Scientist: What are we looking at, and how does the starting design sit on the target?

Colleague: The target is a YEATS family protein from Aquimarina, possibly one domain of it, and the binder is a nanobody. Both poses and outcomes here are computer predictions made at the binding interface, not laboratory measurements. Residues are numbered sequentially along each chain as shown, not by an antibody scheme.

Target, YEATS family protein: MEQKYNLKAILNTNYEPITFRLKGKPHYQIFLQIESSSFDPGLDQVTYVEYKLHKTFKNRTRIAKSKHNNFEIEIKAWGTFVVQCTVGQKDAEPFVFSQDIKDVLEKKAV

Starting nanobody: DVQLQASGGGSVQAGGSLRLSCVASQNYTFGNFVGWYRQVPGSQRERVALIVDGGTNYAGSVEGRFTISRDNAKNSIYLQMNNLKPEDSAVYYCRAWYDGDYWGQGTQVTVSS

In silico complex, binder last:
Amino acid sequence: MEQKYNLKAILNTNYEPITFRLKGKPHYQIFLQIESSSFDPGLDQVTYVEYKLHKTFKNRTRIAKSKHNNFEIEIKAWGTFVVQCTVGQKDAEPFVFSQDIKDVLEKKAV
Amino acid sequence: DVQLQASGGGSVQAGGSLRLSCVASQNYTFGNFVGWYRQVPGSQRERVALIVDGGTNYAGSVEGRFTISRDNAKNSIYLQMNNLKPEDSAVYYCRAWYDGDYWGQGTQVTVSS
């Protein structure tokens, strides 16, 4: 019960990653969000999310301050990588976690 | 040299409807990634509704109320906005970004209670 927040990605209508092509090569169009592991308080205490992306990104650190779309950021990438997330909270220390976006972009067998 | 012209904004009472339109300039044809974003002053621009490779994708706050569509013959995309709420008040921007990244100038939507 220690994992308070997790990454979520917006998928297409077939529950697959959203893709596009640049010069004939496939890329991901990623809309990355956080989600709460609990229904209450959900995201109500969250004030910002800082996403630290792979070192190859020019603007590696992205900060979302809007609760709209669950603190969403937008990424174009040709591969997957680990994101370090810092979740700012009103009445607690920031919650920090890391997660590979592969886990939220690929469908899971159930 | 690509221009996206957004229109259809205005003032409406809560519960009302508006239809936004976005027309691309004559030298550009909408590709596979088109959509609508919105922004209130002092906030980051946020995703509202997209068409990506023929599929639709909506922000949770507008799902069931807004419908994105396109008309390739008119080189246009649309946003039908039903059951509008005061929190939908924003400047709405159309975007095309499959090849390049182009934004419209915005159209103001104001919803009063």
């Amino acid at each position: 019960m220690e994992q308070k927040y997790n990454l979520k990605a917006i998928l297409n209508t077939n529950y697959e990653p959203i893709t596009f092509r640049l010069k004939g090569k496939p890329h991901y169009q990623i809309f990355l969000q956080i989600e709460s592991s609990s229904f209450d308080p959900g995201l109500d205490q969250v004030t910002y999310v800082e996403y630290k992306l792979h070192k190859t990104f020019k603007n590696r650190t992205r900060i979302a301050k809007s609760k709209h779309n669950n603190f969403e950021i937008e990424i174009k990438a040709w591969g997957t990588f680990v994101v370090q997330c810092t979740v700012g909270q009103k009445d607690a220390e920031p919650f920090v976690f890391s997660q590979d976006i592969k886990d939220v972009l690929e469908k899971k067998a159930v | 040299d690509v221009q996206l012209q957004a229109s259809g904004g205005g003032s409406v009472q809560a519960g009302g409807s508006l239809r936004l339109s976005c027309v691309a300039s004559q030298n550009y044809t909408f590709g596979n990634f088109v959509g609508w974003y919105r922004q209130v002053p002092g906030s980051q621009r946020e995703r509202v509704a997209l068409i990506v490779d023929g599929g639709t994708n909506y922000a949770g706050s507008v799902e069931g109320r807004f419908t994105i569509s396109r008309d390739n013959a008119k080189n246009s995309i649309y946003l039908q906005m039903n059951n509008l709420k005061p929190e939908d008040s924003a400047v709405y921007y159309c975007r095309a970004w499959y090849d390049g990244d182009y934004w419209g100038q915005g159209t103001q939507v104001t919803v009063s209670s």

In the predicted pose, the binder covers target strands around T19–L22, Q29–Q33 and E74–K76, plus neighbouring loops. From CDR1, binder F33 packs against target I18, F20 and Q29. In CDR2, L50 rests on F31 and V52 on I18. In CDR3, R95 forms a salt bridge with E74 but has K76's like charge nearby, W97 hydrogen-bonds to Q29, and Y98 packs against F20. Framework residues contribute too: R47 pairs with E72, Y37 hydrogen-bonds to E74, and E46 lies against H68. Each mutant is built on the best design so far, which we call the reference.

Scientist: Verdict on F33→Q plus G54→A, in CDR1 and CDR2?

Colleague: Beneficial, by prediction, and this mutant becomes the reference. F33's packing on I18, F20 and Q29 gives way to a hydrogen bond from the Q33 side chain to T19's backbone, while A54 just grazes T13. Elsewhere, R95 gains a hydrogen bond to Q29, but W97 loses its own. Perhaps the large aromatic ring isn't needed at position 33, though the two mutations aren't separated.

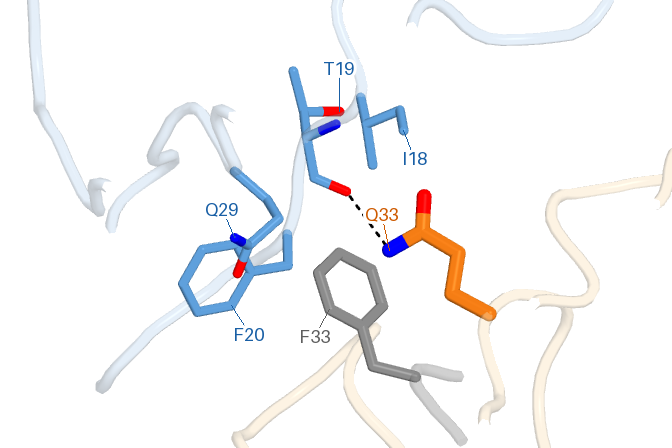
Close-up of F33→Q, with the old side chain in gray, the new one in orange and target residues I18, T19, F20 and Q29 in blue. Here and below, any dashes link polar atoms that lie close in one sampled model; the discussion ignores those that don't recur across predictions.

Scientist: Is the A54→G plus N57→H plus Y98→D mutant an improvement over the reference for binding the target?

Colleague: No, it's predicted to be on par, so the reference stays. G54 touches T13 as lightly as A54 did, H57 still packs on I10, and position 98 keeps its backbone-to-backbone hydrogen bond with R21. That bond doesn't depend on the side chain, which may be why the swap from tyrosine to aspartate costs little here.

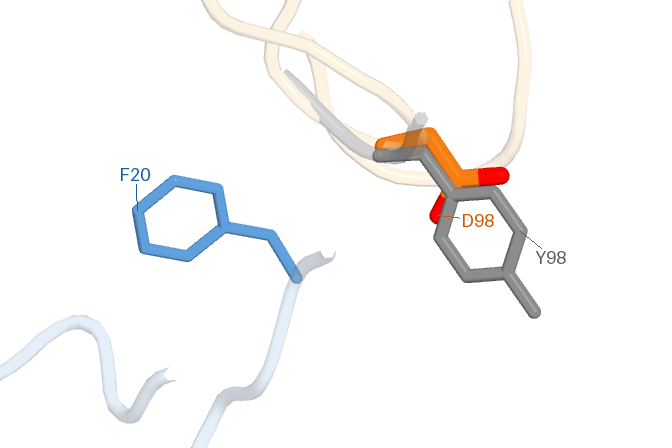
Close-up of Y98→D near target residue F20.

Scientist: True or false: R95→L plus Y98→V plus D99→Y, all in CDR3, would boost the binder's affinity for the target.

Colleague: False; predicted affinity goes down, and by a lot. The reference is kept. The model no longer settles on a reliable binding position, so there are no new contacts to interpret. In the reference, R95 bridges to E74 and hydrogen-bonds to Q29, and D99 sits near R21. Leucine cannot replace arginine's charge, a likely part of the problem, but three mutations at once leave the blame shared.

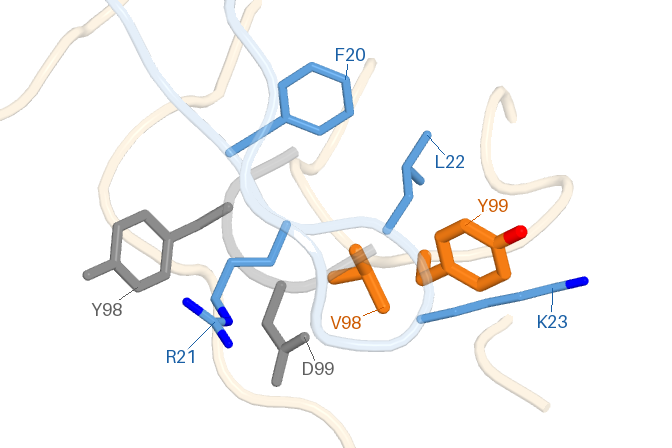
Close-up of Y98→V and D99→Y, with the mutant laid onto the earlier design's pose, near target residues F20, R21, L22 and K23.

Scientist: Tell me if V52→A, in CDR2, compromises binding.

Colleague: Yes, predicted binding is compromised, and the reference stands. This mutation is alone, so the result belongs to it. V52 packs on N12 and I18, whereas A52 only brushes I18. Y98's backbone bond with R21 also disappears. Alanine's smaller side chain probably leaves too little hydrophobic contact.

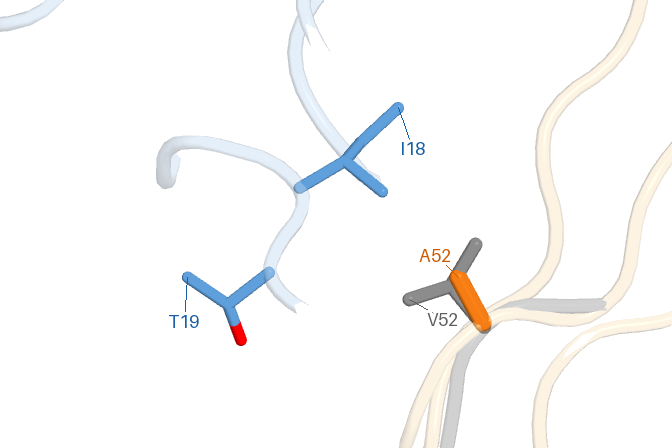
Close-up of V52→A, with the old binder laid onto the new pose, near target residues I18 and T19.

Scientist: Describe the change in predicted affinity resulting from R95→K plus D99→G.

Colleague: Predicted affinity falls, so the reference is unchanged. K95 keeps the salt bridge with E74, and the awkward closeness to K76, but drops the hydrogen bond to Q29. G99 has no lasting contact. The pose shifts as well: Q33 trades T19's backbone for K76, and V52 loses N12. Keeping the positive charge evidently isn't enough to rescue this pair, but the contacts don't say which mutation matters more.

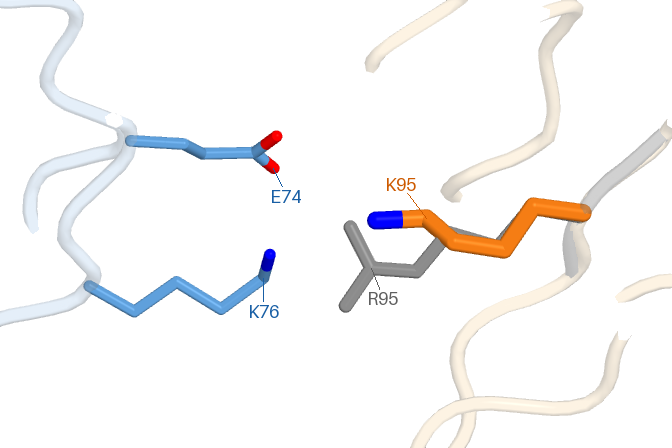
Close-up of R95→K, with the old binder laid onto the new pose, near target residues E74 and K76.

Scientist: Verdict on A59→V plus R95→K plus G100→Y?

Colleague: Detrimental, in the prediction; we keep the reference. V59 loses A59's light touch on N69, K95 again holds E74 without reaching Q29, and Y100 lacks the backbone-to-backbone bond that G100 makes with R21. The binder shifts, and W97 now packs on L22 and K76. A bulky side chain in place of glycine may disturb the loop, though that isn't isolated.

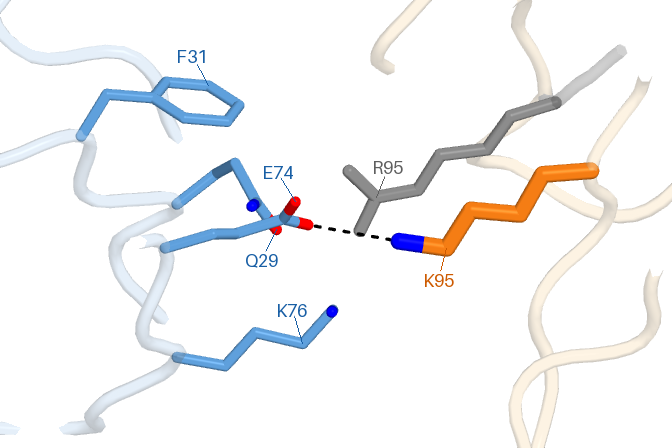
Close-up of R95→K near target residues Q29, F31, E74 and K76.

Scientist: Is the G55→R plus R95→L mutant an improvement over the reference?

Colleague: No, it's a large step backward by prediction, and the reference remains. No dependable pose emerges. G55 merely grazes T13 in the reference, while R95 holds E74 and Q29. Losing the charge opposite E74 is a plausible cause, but putting a large, charged side chain at a glycine could also contribute.

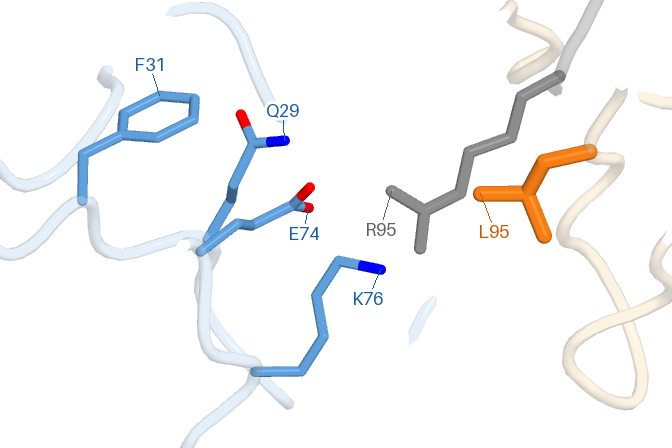
Close-up of R95→L near target residues Q29, F31, E74 and K76.

Scientist: True or false: N57→L, in CDR2, would boost affinity for the target.

Colleague: False; predicted affinity goes down, and the reference holds. N57 packs on I10, while L57 makes only glancing contact with I10, L11 and I18. V52 also loses N12, and R95 loses its bond to Q29. This mutation acts alone, and it suggests that a greasier side chain doesn't guarantee better packing here.

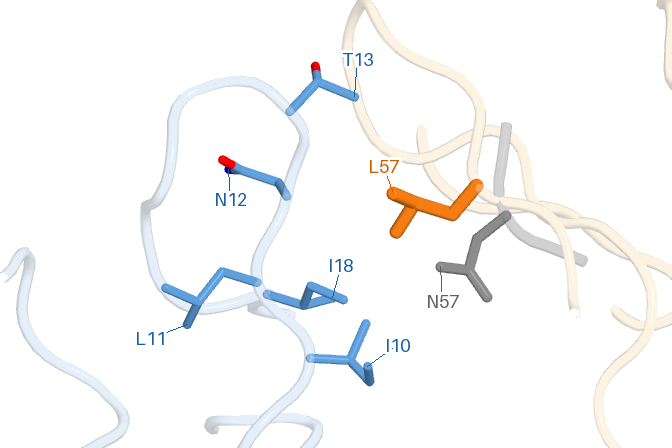
Close-up of N57→L near target residues I10, L11, N12, T13 and I18.

Scientist: Tell me if L50→F plus N57→I plus A59→S compromises binding.

Colleague: No, predicted binding is intact, but it's no better, so the reference stays. F50 keeps F31 and adds Q29, I57 packs on I10 and F31, and S59 touches N69 as lightly as A59 did. The pose moves, costing V52 its contact with N12 and Y37 its packing on E74. New hydrophobic contacts may simply be offsetting those losses.

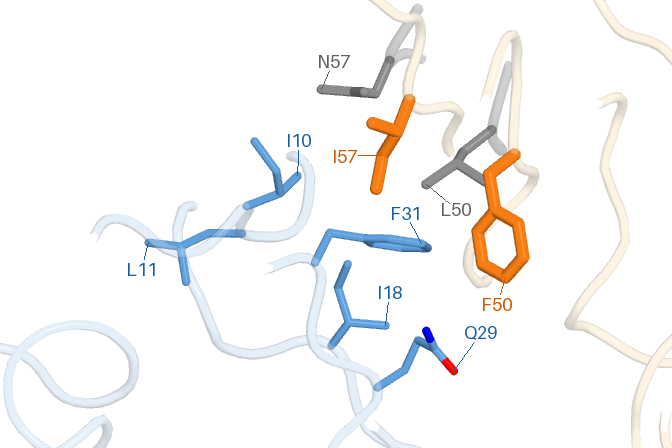
Close-up of L50→F and N57→I near target residues I10, L11, I18, Q29 and F31.

Scientist: Describe the change in predicted affinity resulting from V52→M plus Y98→Q plus D101→W.

Colleague: Predicted affinity falls steeply, and the reference is retained. The binding position becomes unreliable. The reference has V52 against N12 and I18, Y98 bonded through its backbone to R21, and D101 in a salt bridge with K76. Tryptophan has no negative charge to offer K76, which probably hurts, though the other two mutations may share the damage.

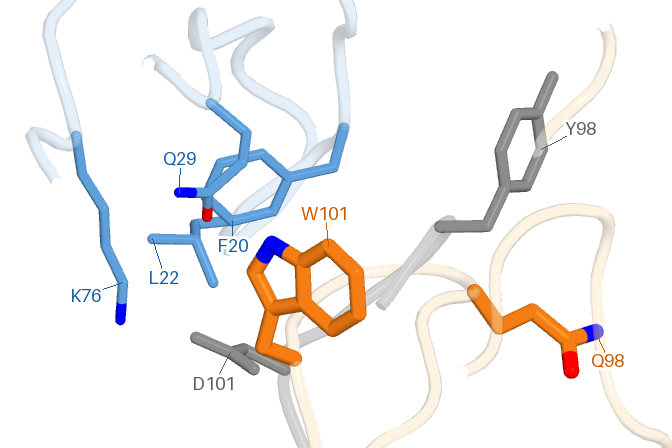
Close-up of Y98→Q and D101→W, with the mutant laid onto the earlier design's pose, near target residues F20, L22, Q29 and K76.

Scientist: Verdict on Q33→D plus L50→M plus R95→H?

Colleague: Detrimental, and strongly so in the prediction. The reference doesn't change. Again there's no trustworthy pose. Q33 bonds to T19's backbone in the reference, L50 packs on F31, and R95 serves E74 and Q29. Histidine carries a weaker positive charge than arginine at neutral pH, so the pairing with E74 may suffer; the separate effects remain unknown.

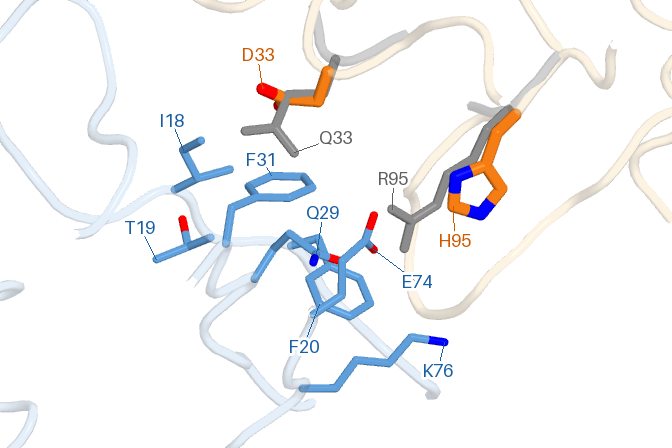
Close-up of Q33→D and R95→H, with the mutant laid onto the earlier design's pose, near target residues I18, T19, F20, Q29, F31, E74 and K76.

Scientist: Is the L50→I plus G100→A mutant an improvement over the reference?

Colleague: No, it's a step backward by prediction, so the reference carries on. I50 only skims F31, where L50 packs properly, and A100 grazes R21 without G100's backbone-to-backbone hydrogen bond. Weaker hydrophobic contact and the missing bond could both contribute.

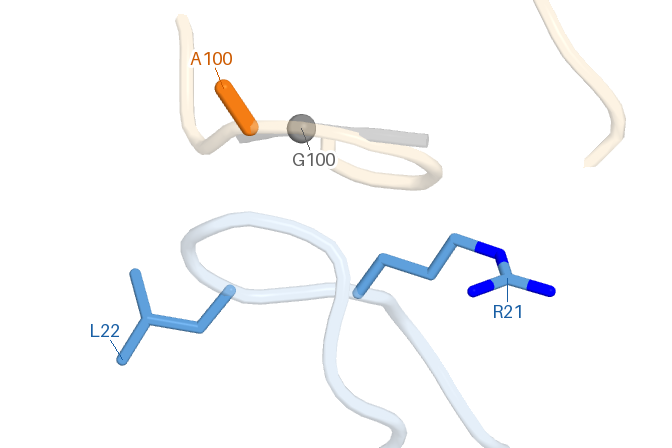
Close-up of G100→A near target residues R21 and L22.

Scientist: True or false: L50→M plus D99→P would boost affinity for the target.

Colleague: False; predicted affinity stays level, and the reference is kept. M50 packs on both I10 and F31, while P99 loses D99's slight touch on R21. Q44 gains hydrogen bonds to the backbones of I63 and K65, and E46 gains one to S66. Against that, V52 loses N12, R95 loses its bond to Q29, and W97 no longer packs on F20. The gains and losses may roughly cancel.

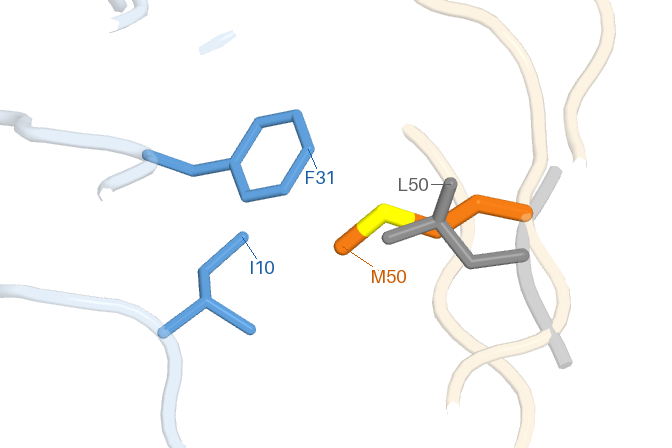
Close-up of L50→M near target residues I10 and F31.

Scientist: Tell me if A59→N plus R95→Y compromises binding.

Colleague: Yes, predicted binding is compromised; the reference remains in place. N59 meets N69 only lightly, as A59 did. Y95 skims K76 and loses both the salt bridge with E74 and the bond to Q29. The pose shifts, and W97 picks up L22 and K76. Tyrosine is normally uncharged, so the lost pairing with E74 is a reasonable suspect, but not a proven one.

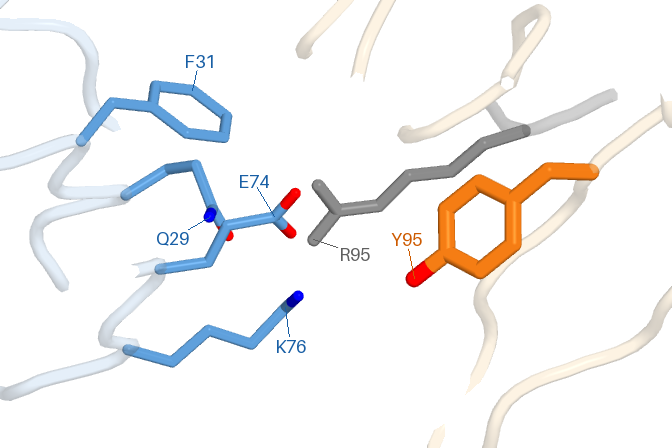
Close-up of R95→Y near target residues Q29, F31, E74 and K76.

Scientist: Describe the change in predicted affinity resulting from A54→F plus D101→W.

Colleague: Predicted affinity drops sharply, leaving the reference as it was. The model finds no consistent placement for the binder. A54 barely meets T13 in the reference, but D101 pairs with K76. Removing that negative charge likely matters, although the bulky phenylalanine at 54 could be harmful too.

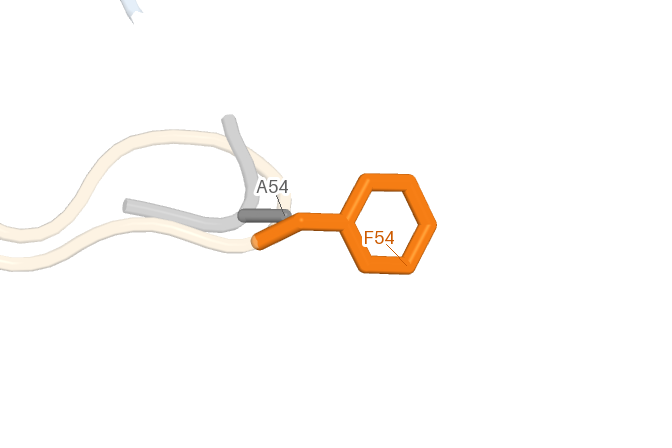
Close-up of A54→F, with the mutant laid onto the earlier design's pose and no target residue close enough to be drawn.

Scientist: Verdict on L50→V plus W97→V plus D99→Y?

Colleague: Detrimental, again by a wide predicted margin, and the reference survives. No convincing pose is left to examine. In the reference, L50 packs on F31, W97 covers F20 and Q29, and D99 lightly meets R21. Valine is much smaller than tryptophan and not aromatic, so lost packing is a fair guess, with the three effects still entangled.

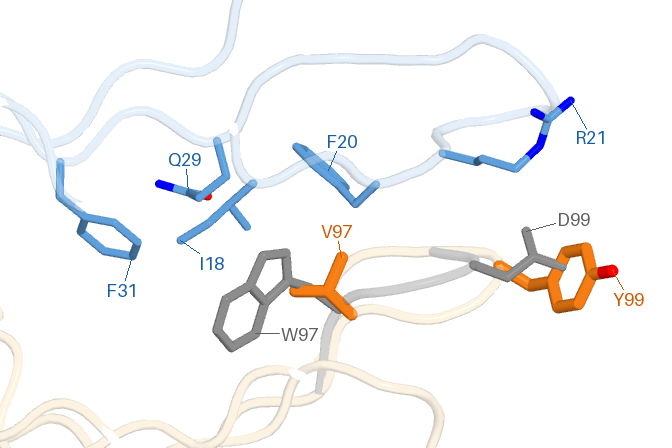
Close-up of W97→V and D99→Y, with the mutant laid onto the earlier design's pose, near target residues I18, F20, R21, Q29 and F31.

Scientist: Is the D53→L mutant, in CDR2, an improvement over the reference?

Colleague: No, it's predicted to be far worse, and the reference stays. The mutation is alone, yet it takes away any reliable pose. D53 only lightly touches N12 and T13, so its contacts don't explain so large an effect. Swapping a charged side chain for a greasy one is clearly disfavored here, but the reason stays open.

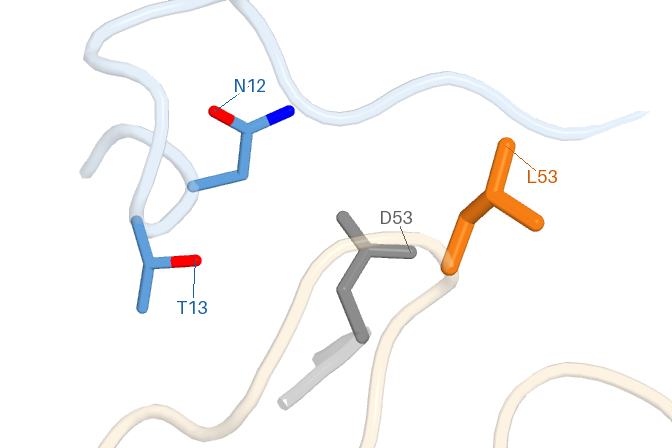
Close-up of D53→L near target residues N12 and T13.

Scientist: True or false: Q33→L, in CDR1, would boost affinity for the target.

Colleague: True; predicted affinity goes up, and by a lot. This mutant is the new reference, and the gain belongs to a single mutation. Q33's hydrogen bond to T19's backbone is replaced by L33 packing on I18 and Q29. The neighbouring N32 side chain now bonds to T19's backbone, and W97 regains its hydrogen bond to Q29. R95 gives up its own bond to Q29. A mid-sized hydrophobic side chain seems to suit the surface by I18.

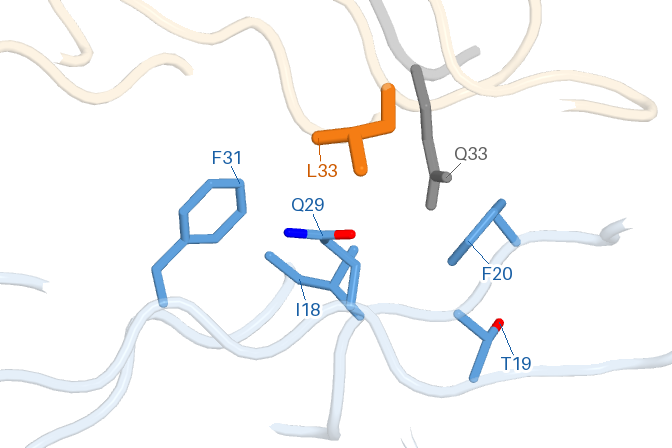
Close-up of Q33→L near target residues I18, T19, F20, Q29 and F31.

Scientist: Tell me if N32→H plus A59→P plus Y98→D compromises binding.

Colleague: It doesn't; it strengthens it, according to the prediction, and this mutant becomes the reference. H32 keeps the side-chain bond to T19's backbone. P59 packs on H68 and N69, which A59 only grazes. D98 packs on F20 and R21 and hydrogen-bonds to R21's backbone, while neighbouring D99 now packs on R21 and K23 and bonds to K23's backbone. Acidic residues beside R21 and K23 make sense by charge, but the three mutations share the credit.

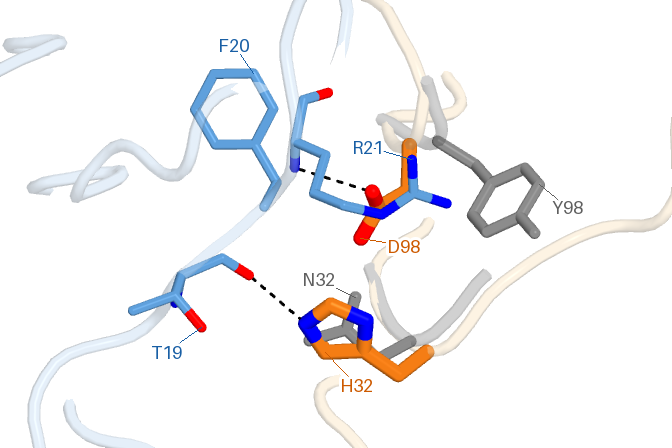
Close-up of N32→H and Y98→D near target residues T19, F20 and R21.

Scientist: So which design is best overall?

Colleague: That mutant, predicted to be far better than the start, with a confident pose. It carries F33→L, G54→A, N32→H, A59→P and Y98→D.

Final nanobody: DVQLQASGGGSVQAGGSLRLSCVASQNYTFGHLVGWYRQVPGSQRERVALIVDAGTNYPGSVEGRFTISRDNAKNSIYLQMNNLKPEDSAVYYCRAWDDGDYWGQGTQVTVSS

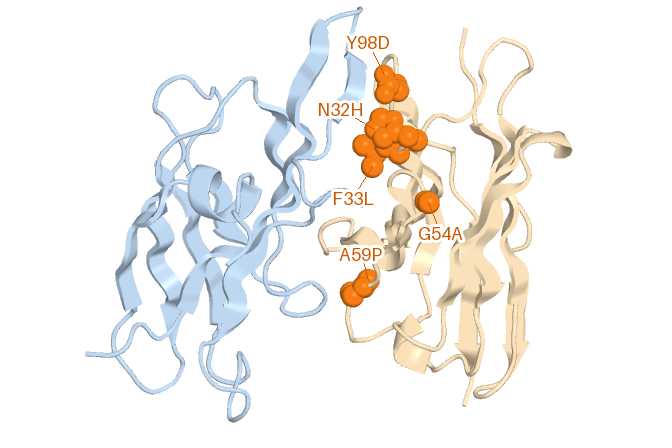
The whole final complex, with the target in pale blue, the binder in pale orange and the side chains that differ from the start shown as orange spheres.

Scientist: What does this target want from a binder?

Colleague: The predictions favor a hydrophobic centre framed by well-placed charges. At binder position 33, leucine clearly beats glutamine, packing on I18 and Q29. V52 should keep its bulk against N12 and I18, since alanine alone weakens the prediction. At 50, leucine packs on F31; phenylalanine and methionine also pack there in mutants that hold level, although methionine appears in a failed combination too. W97 covers F20, Q29 and F31, and its one replacement, valine, appears only in a failing mutant.

For charge, R95 faces E74. Every mutant that changes it does worse, even with lysine, but always alongside other mutations. D101 pairs with K76, and both mutants that put tryptophan there fail badly, again in company. Aspartates at 98 and 99 suit the stretch from R21 to G24, though Y98→D is neutral in one combination and part of a gain in another. Framework R47, paired with E72, is untested.

Scientist: And what should be avoided?

Colleague: Leucine at 53 or 57, both poor as single mutations. At 57, though, histidine and isoleucine appear in mutants that hold level, so the warning there is specific to leucine. Keeping G100 also looks prudent, since both mutants that replace it lose its backbone bond to R21 and do worse. Proline at 59 accompanies better packing on H68 and N69, but its own share of the gain is unknown. All of this is what the predictions favor; whether any of these designs really binds remains to be tested.